Shaping a nanobody against an acyl carrier protein

We start with a nanobody of 119 residues that rests its CDR3, part of CDR2 and some framework against a largely helical face of the target, a type II acyl carrier protein from Actinomycetes. Every structure and binding outcome here is computed by a structure prediction model, not measured.

The target sequence: MTQAPLDVRAQTARLVVEVVTEILPGVDPQLIGGKRHLKDLGADSVDRVEIIAALLDRTRVDAPMSDFSDLPDIDSLIDFLSGAPR

The starting nanobody: EVQLVESGGGLVQPGGSLRLSCAASGRTFSIVIMGWFRQAPGQEREFVALIEVPGGEPDYSDSAKGRFTISRDNAKNTVYLQMNSLKPEDTGVYFCAAFVNDGRFKMYWGQGTQVTVSS

Computed backbone of the complex, before any changes:
């Protein structure tokens, strides 16, 4: 109830869009979300690691990179980042 | 503004070991993560191991866990990858990477060092 309010999730989603567009500047920001995977947006494995590393740095989430390897889509990425301890 | 130089690659038999080194120079005080990626012919470059800087917690890909160990010498701004129990599927070019935050998040690469595990 108090651990990932809608404002935090919305802020995290906007941050994800910002980071993805910085690293993949040709992607339409409206596509950055939902049930799409970052690879569906043209991110290769290096791009995905770079995106995750940048997000961990900006959010200060205390989680290892490997926690992200099985996340199936961008919604799951946003949920993980918005709900994780800092 | 960060330069990375890898060394230690070579030809080794299956089951053997290699130790890779990567020395960082330039504006190294802004490095927040260092690590290793690898690329086999016809495949995309993939994550192998990362270590946070300073006081780093290592993080490994599934293929590296239990066989590879990343470590860092803070005084020399150098990371090492100890690779044990090598398999033919470990063959590829191993790239050192540094993730830098000095107002912008940026990733730097070395030129790579070839690791060949004969089948």
């Amino acid at each position: 109830m108090t651990q990932a309010p809608l404002d935090v999730r919305a802020q995290t989603a906007r941050l994800v869009v910002e980071v993805v567009t910085e690293i993949l500047p040709g992607v339409d920001p409206q596509l950055i979300g939902g049930k799409r995977h970052l690879k569906d947006l043209g991110a290769d494995s290096v791009d995905r690691v770079e995106i995750i590393a940048a997000l961990l740095d900006r959010t200060r989430v205390d989680a290892p990179m490997s926690d992200f390897s099985d996340l199936p889509d961008i919604d799951s990425l946003i949920d993980f980042l918005s709900g994780a301890p800092r | 503004e960060v330069q990375l130089v890898e060394s230690g690659g070579g030809l080794v038999q299956p089951g053997g070991s290699l130790r890779l080194s990567c020395a960082a120079s330039g504006r190294t005080f802004s490095i927040v993560i260092m690590g290793w990626f690898r690329q086999a012919p016809g495949q995309e470059r993939e994550f192998v191991a990362l270590i946070e800087v300073p006081g780093g917690e290592p993080d490994y890909s599934d293929s590296a866990k239990g066989r590879f160990t990343i470590s860092r010498d803070n005084a020399k701004n150098t990371v090492y990858l100890q690779m044990n129990s090598l398999k033919p599927e470990d063959t590829g070019v191993y790239f050192c990477a540094a993730f830098v935050n000095d107002g912008r998040f940026k990733m730097y690469w070395g030129q790579g060092t070839q690791v060949t595990v004969s089948s």

Numbering runs sequentially along each chain, with no antibody scheme. The nanobody's CDR3 residues F99, N101, F105 and M107 line the target's helix from V46 to D57. Framework residues F37, E44, R45 and W109 gather around target S45, V46 and V49, while L50 and D59 in CDR2 reach the stretch around target M65. Every swap is in the nanobody, and each mutant is built on the current lead.

1. We begin with V32F and F105Y. V32, in CDR1, has no lasting contact, while F105 lies against target A53, A54 and D57. Once these swaps are in, predicted affinity is higher, and we keep both. F32 now covers target A53 and D57. Y105 hydrogen-bonds to target D57, reaches R58 and bonds through its backbone to E22. Either ring could be helping by burying more surface.

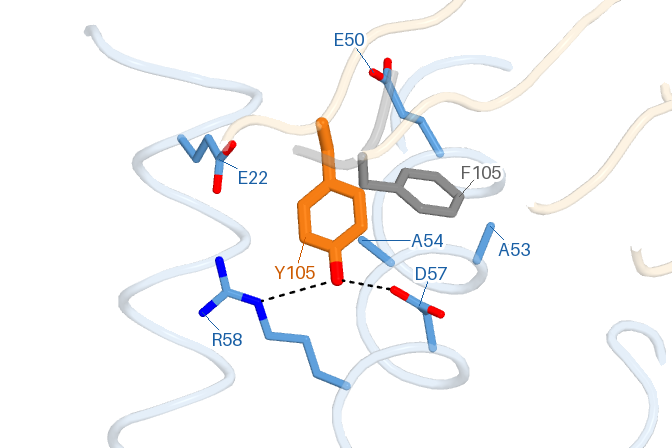
F105Y near target E22, A54, D57 and R58, with the old side chain gray, the new one orange and target residues blue. Each close-up shows one of several predicted models, with close polar atoms joined by dashes; only those that persist from model to model count as bonds in the text.

2. Next come G103N and Y105A in CDR3. G103 only grazes target E22, whereas Y105 spans E22, A54, D57 and R58. Predicted binding strength seems lower than for the current lead, and the model cannot place the mutant reliably. Alanine probably leaves the ring's space empty, though losing a flexible glycine may also hurt.

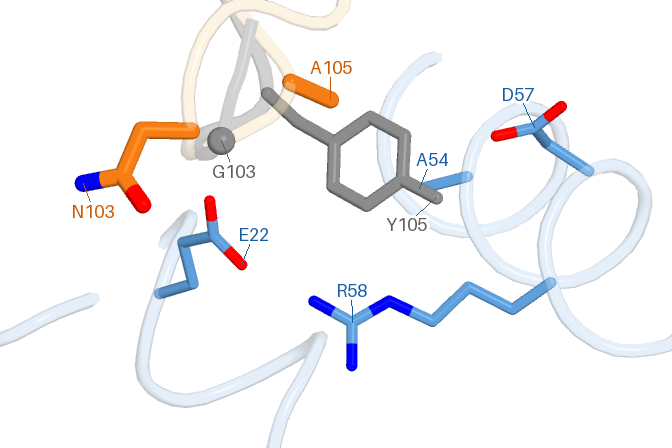
Y105A and G103N, overlaid on the earlier pose, near target E22, A54, D57 and R58.

3. Now take F99H and M107F. F99 currently touches target V49, E50 and A53, and M107 touches V46 and E50. Introduce these swaps and you get a large improvement in predicted binding, so this becomes the current lead. The pose shifts: F107 takes over the patch F99 held and adds a backbone hydrogen bond to target E50, while H99 moves to A54 and hydrogen-bonds to D57. F32 also reaches target L56. The swaps plausibly cooperate, putting a greasy ring on exposed hydrophobic surface and a polar ring beside an acid.

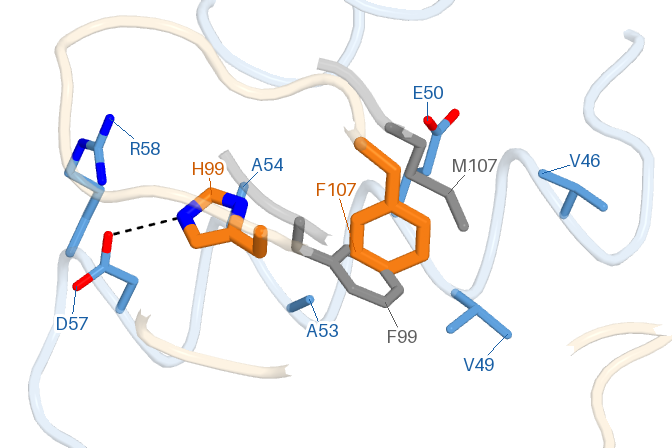
F99H and M107F along target V49, E50, A53, A54 and D57.

4. This mutant combines F32G, Y105F and F107R. F32 rests on target L56 and D57, and F107 on V49, E50 and A53. Y105 hydrogen-bonds to target E18 and nestles among V19, E22, I23, A54 and R58. Against the target, the combination makes for a far worse predicted binder, with no trustworthy placement. Removing one ring and replacing another with a charged chain probably strips away too much hydrophobic contact.

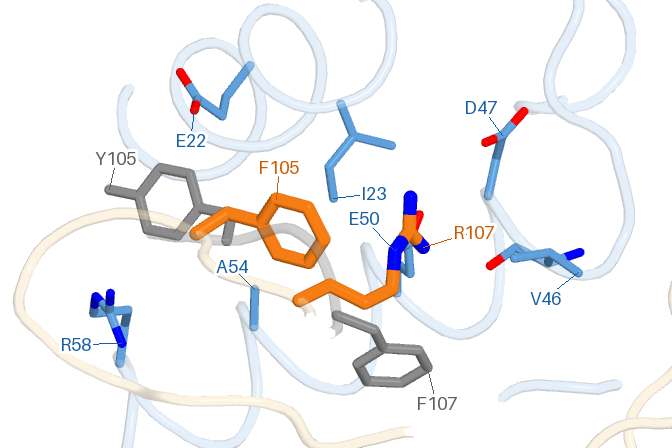
Y105F and F107R, overlaid on the earlier pose, near target E22, I23, E50 and A54.

5. We turn to F32M and H99D. Both original residues touch target D57, with H99 hydrogen-bonding to it. By the model's reckoning, this mutant is a much weaker binder than the current lead. Neither new residue holds a contact, and the nanobody's N101 also lets go of target D57. Aspartate is likely repelled by that acid, and methionine may be too flexible to replace a flat ring.

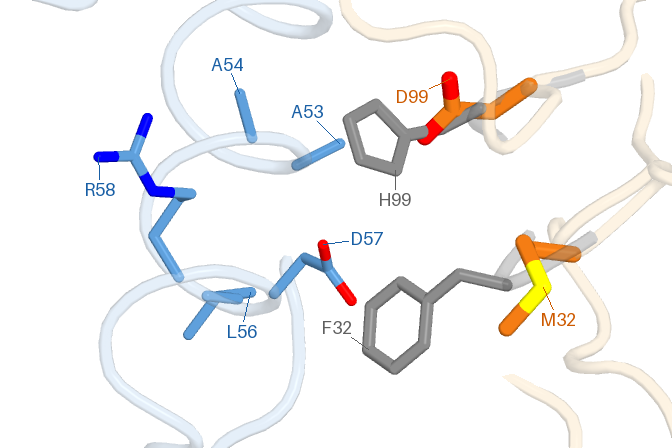
H99D and F32M near target A54, L56 and D57.

6. Consider F32A with F107Y, changing the rings over target L56 and V49 respectively. When binding is computed, the mutant holds the target far less strongly than the current lead. No dependable pose emerges. Alanine may be too short to reach target L56, and the added hydroxyl may fit poorly against a hydrophobic patch.

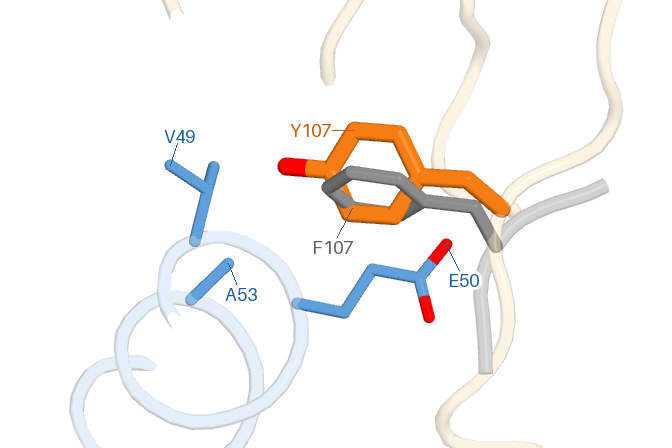
F107Y with target V49, E50 and A53.

7. F32L and F107I make those same positions aliphatic, where the rings meet target L56 and D57, and V49, E50 and A53. With both in the sequence, predicted affinity is much lower, and the model finds no convincing arrangement. Hydrophobicity alone seems insufficient; at one or both positions, the ring's size and shape probably matter.

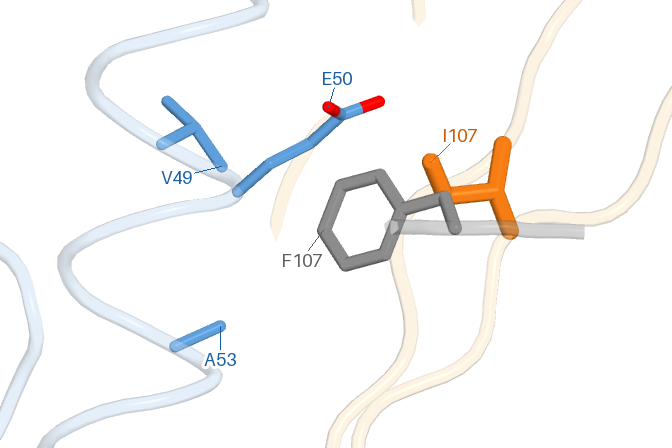
F107I with target V49, E50 and A53.

8. Here we have D59S and G103S. D59 touches target M65 and hydrogen-bonds to its backbone, while G103 has no stable partner. Predicted binding strength seems about level with the current lead, which stays. S59 keeps the hydrogen bond and S103 remains out of contact, which may explain why so little changes.

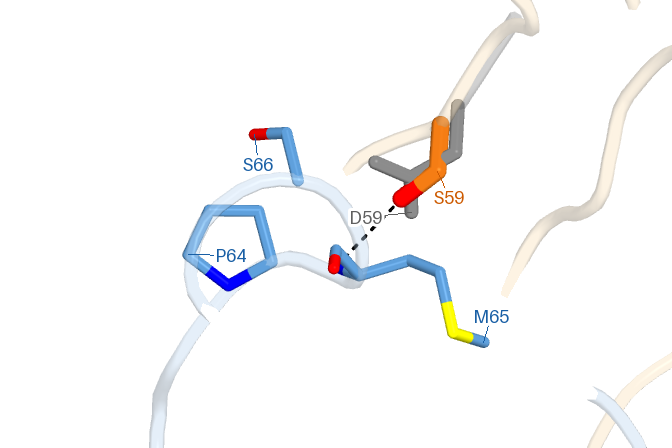
D59S beside target P64, M65 and S66.

9. Next are F32E, H99M and Y105F. F32 and H99 flank target D57, and Y105 hydrogen-bonds to E18. Make these swaps and you get a steep decline in predicted binding. E32 puts a negative charge near target D57, M99 touches that acid without hydrogen-bonding, and F105 slips away from the E18 to I23 stretch. Repulsion and the lost bond are both plausible causes.

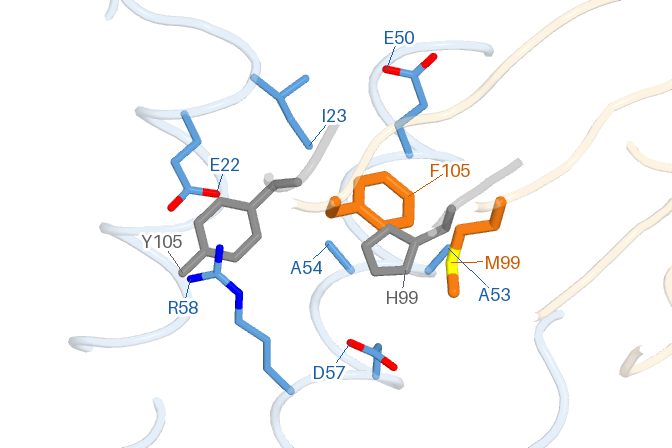
Y105F and H99M near target E50, A53, A54 and D57.

10. Now N101S and K106R, both in CDR3. N101 hydrogen-bonds to target D57, and K106 leans against I23 and E50. Together they make for a better predicted binder, and both go forward. S101 preserves the hydrogen bond. R106 forms salt bridges with target D47 and E50 and hydrogen-bonds to the backbone of I23. Arginine's broad, charged tip can serve several partners at once, making it the likelier contributor, though it is not tested alone.

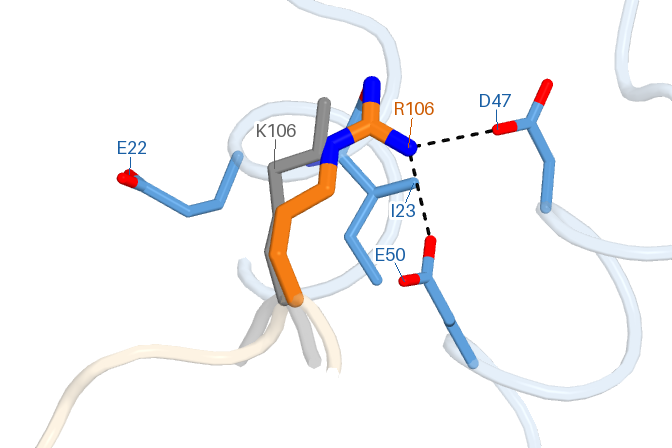
K106R among target I23, D47 and E50.

11. We move to I33R, H99F and F107W. All of these positions touch target A53, and H99 also hydrogen-bonds to D57. The model rates this mutant a far weaker binder than the current lead and cannot settle on a pose. Bulkier side chains may crowd the surface around target A53, and phenylalanine cannot supply histidine's hydrogen bond.

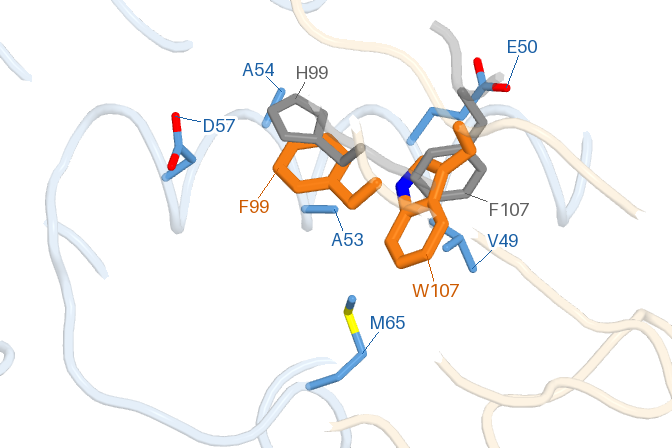
F107W and H99F near target V49, E50, A53 and D57.

12. This one carries I33S, L50P and F107L. The nanobody's I33 sits against target A53, its L50 brushes target V49 and M65, and F107 covers V49, E50 and A53. The mutant is computed to bind much less strongly than the current lead, and its position is uncertain. Smaller side chains probably thin the hydrophobic contact, and proline may distort the nanobody's strand.

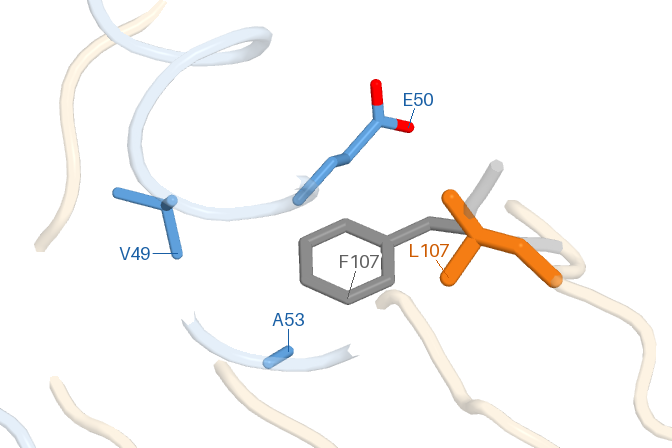
F107L, overlaid on the earlier pose, near target V49, E50 and A53.

13. Then come V100K and F107H. V100 makes only glancing contact with target D57, while F107 lies over V49, E50 and A53. Once they are in, expected affinity is far lower, with no reliable docking. Histidine may be too small and polar for this patch, though the lysine could equally be disturbing the loop.

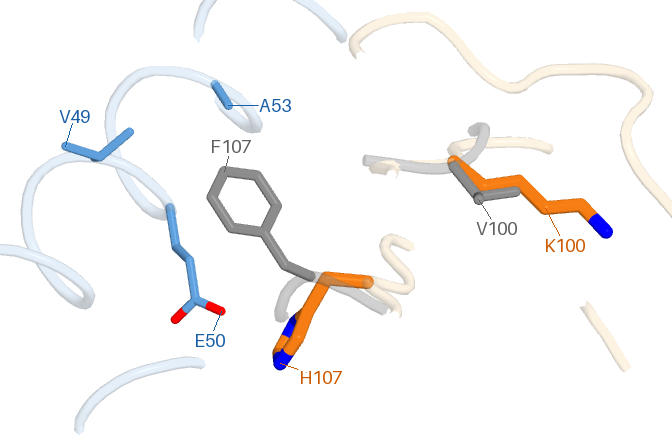
F107H and V100K, overlaid on the earlier pose, near target V49, E50 and A53.

14. Take H99F with Y105F. H99 hydrogen-bonds to target D57, and Y105 to E18 and R58. Predicted binding strength seems far below that of the current lead. All those bonds disappear. F105 stays in much the same place, but F99 shifts toward target E50, and F107 loses touch with A53. One reading is that F99 both abandons the acid and competes for F107's patch.

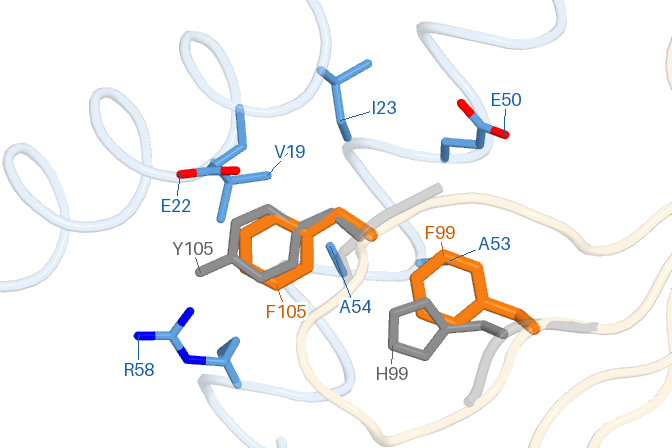
Y105F and H99F near target V19, E22, I23, E50, A53 and A54.

15. Next we pair D59S with R106Y. D59 hydrogen-bonds to the backbone of target M65 and S66, and R106 bridges D47 and E50. Introduce the pair and predicted binding declines. S59 scarcely reaches the target, while Y106 meets target E22 and I23 but cannot form salt bridges. Since D59S was tolerated in mutant 8, the lost positive charge is the likelier cause.

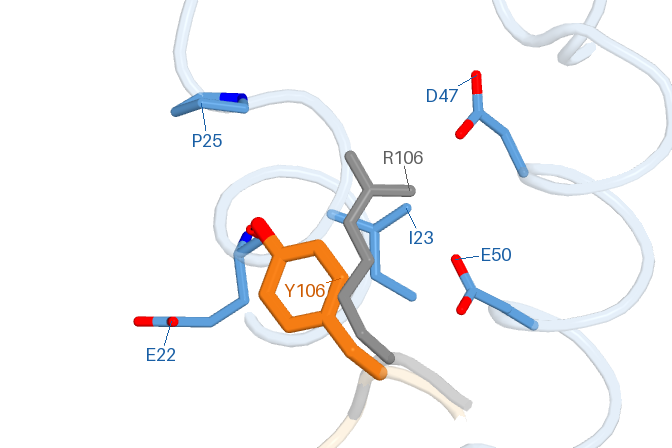
R106Y near target E22, I23, D47 and E50.

16. Now V53I, D102G and Y105F. The nanobody's V53 and D102 have no persistent target contact, while Y105 hydrogen-bonds to target E18 and R58. These swaps make for a better predicted binder, and all are kept. I53 and G102 still stand clear. F105 sits among target E18, V19, E22, I23, A54 and R58, with a backbone hydrogen bond to E22. The contacts do not clearly explain the gain; glycine might relax the loop or remove a charge unwelcome near an acidic target. The hydroxyl looks dispensable, which points toward H99F as the trouble in mutant 14.

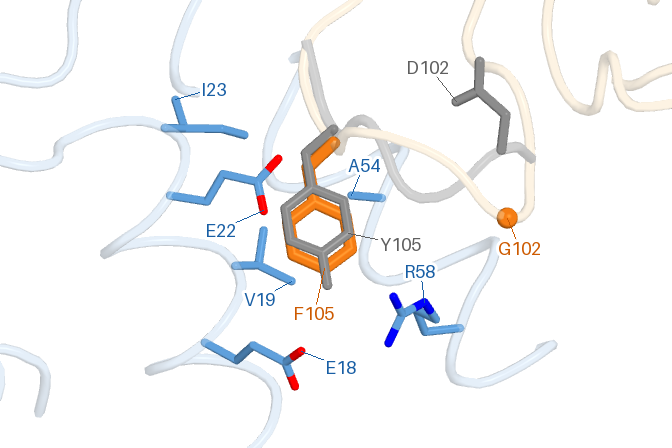
Y105F and D102G near target E18, V19, E22, I23, A54 and R58.

17. Here D59S joins F107L. D59 lies against target P64 and M65, and F107 against V49, E50 and A53. By the model's reckoning, the mutant is a weaker binder than the current lead. S59 keeps a hydrogen bond to the backbone of target S66. L107 holds target E50 but loses V49 and A53, and R106 loses its bridge to D47. Leucine probably covers too little of the patch.

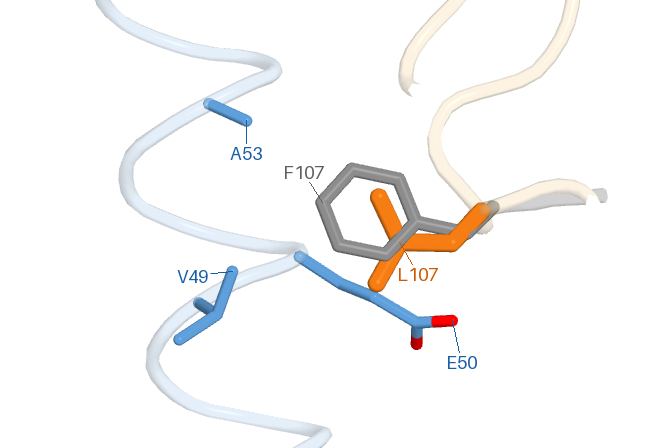
F107L with target V49, E50 and A53.

The best design overall is mutant 16, predicted to bind far better than the start, with a confidently modelled interface. It carries V32F, V53I, F99H, N101S, D102G, K106R and M107F, and position 105 is back to phenylalanine.

Its sequence: EVQLVESGGGLVQPGGSLRLSCAASGRTFSIFIMGWFRQAPGQEREFVALIEIPGGEPDYSDSAKGRFTISRDNAKNTVYLQMNSLKPEDTGVYFCAAHVSGGRFRFYWGQGTQVTVSS

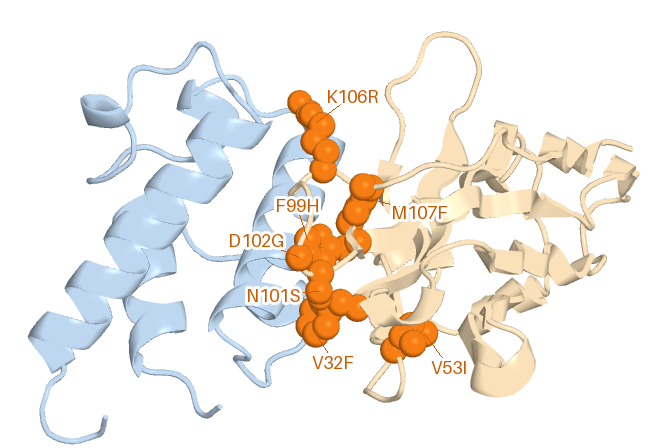
The final complex, with the target pale blue, the nanobody pale orange and side chains that differ from the start as orange spheres.

So what does this target want? The predictions favor aromatic rings on its exposed helical surfaces: phenylalanine at nanobody position 107 over target V49 and A53, phenylalanine at 32 against target L56, and phenylalanine or tyrosine at 105 among target V19, I23 and A54. They also favor partners for its acids: histidine at 99 and a small hydrogen-bond donor at 101 for target D57, and arginine at 106 for target D47 and E50. The nanobody's I33, F37, R45, L50, D59 and W109 complete the interface, with position 59 apparently the site of some tolerance.

The predictions disfavor negative charge near target D57, giving up the charge at 106 or the ring at 105, and replacing F32, H99 or F107 once they are in place. Because the swaps always came in groups, these preferences are inferred from recurring patterns, and they remain to be tested at the bench.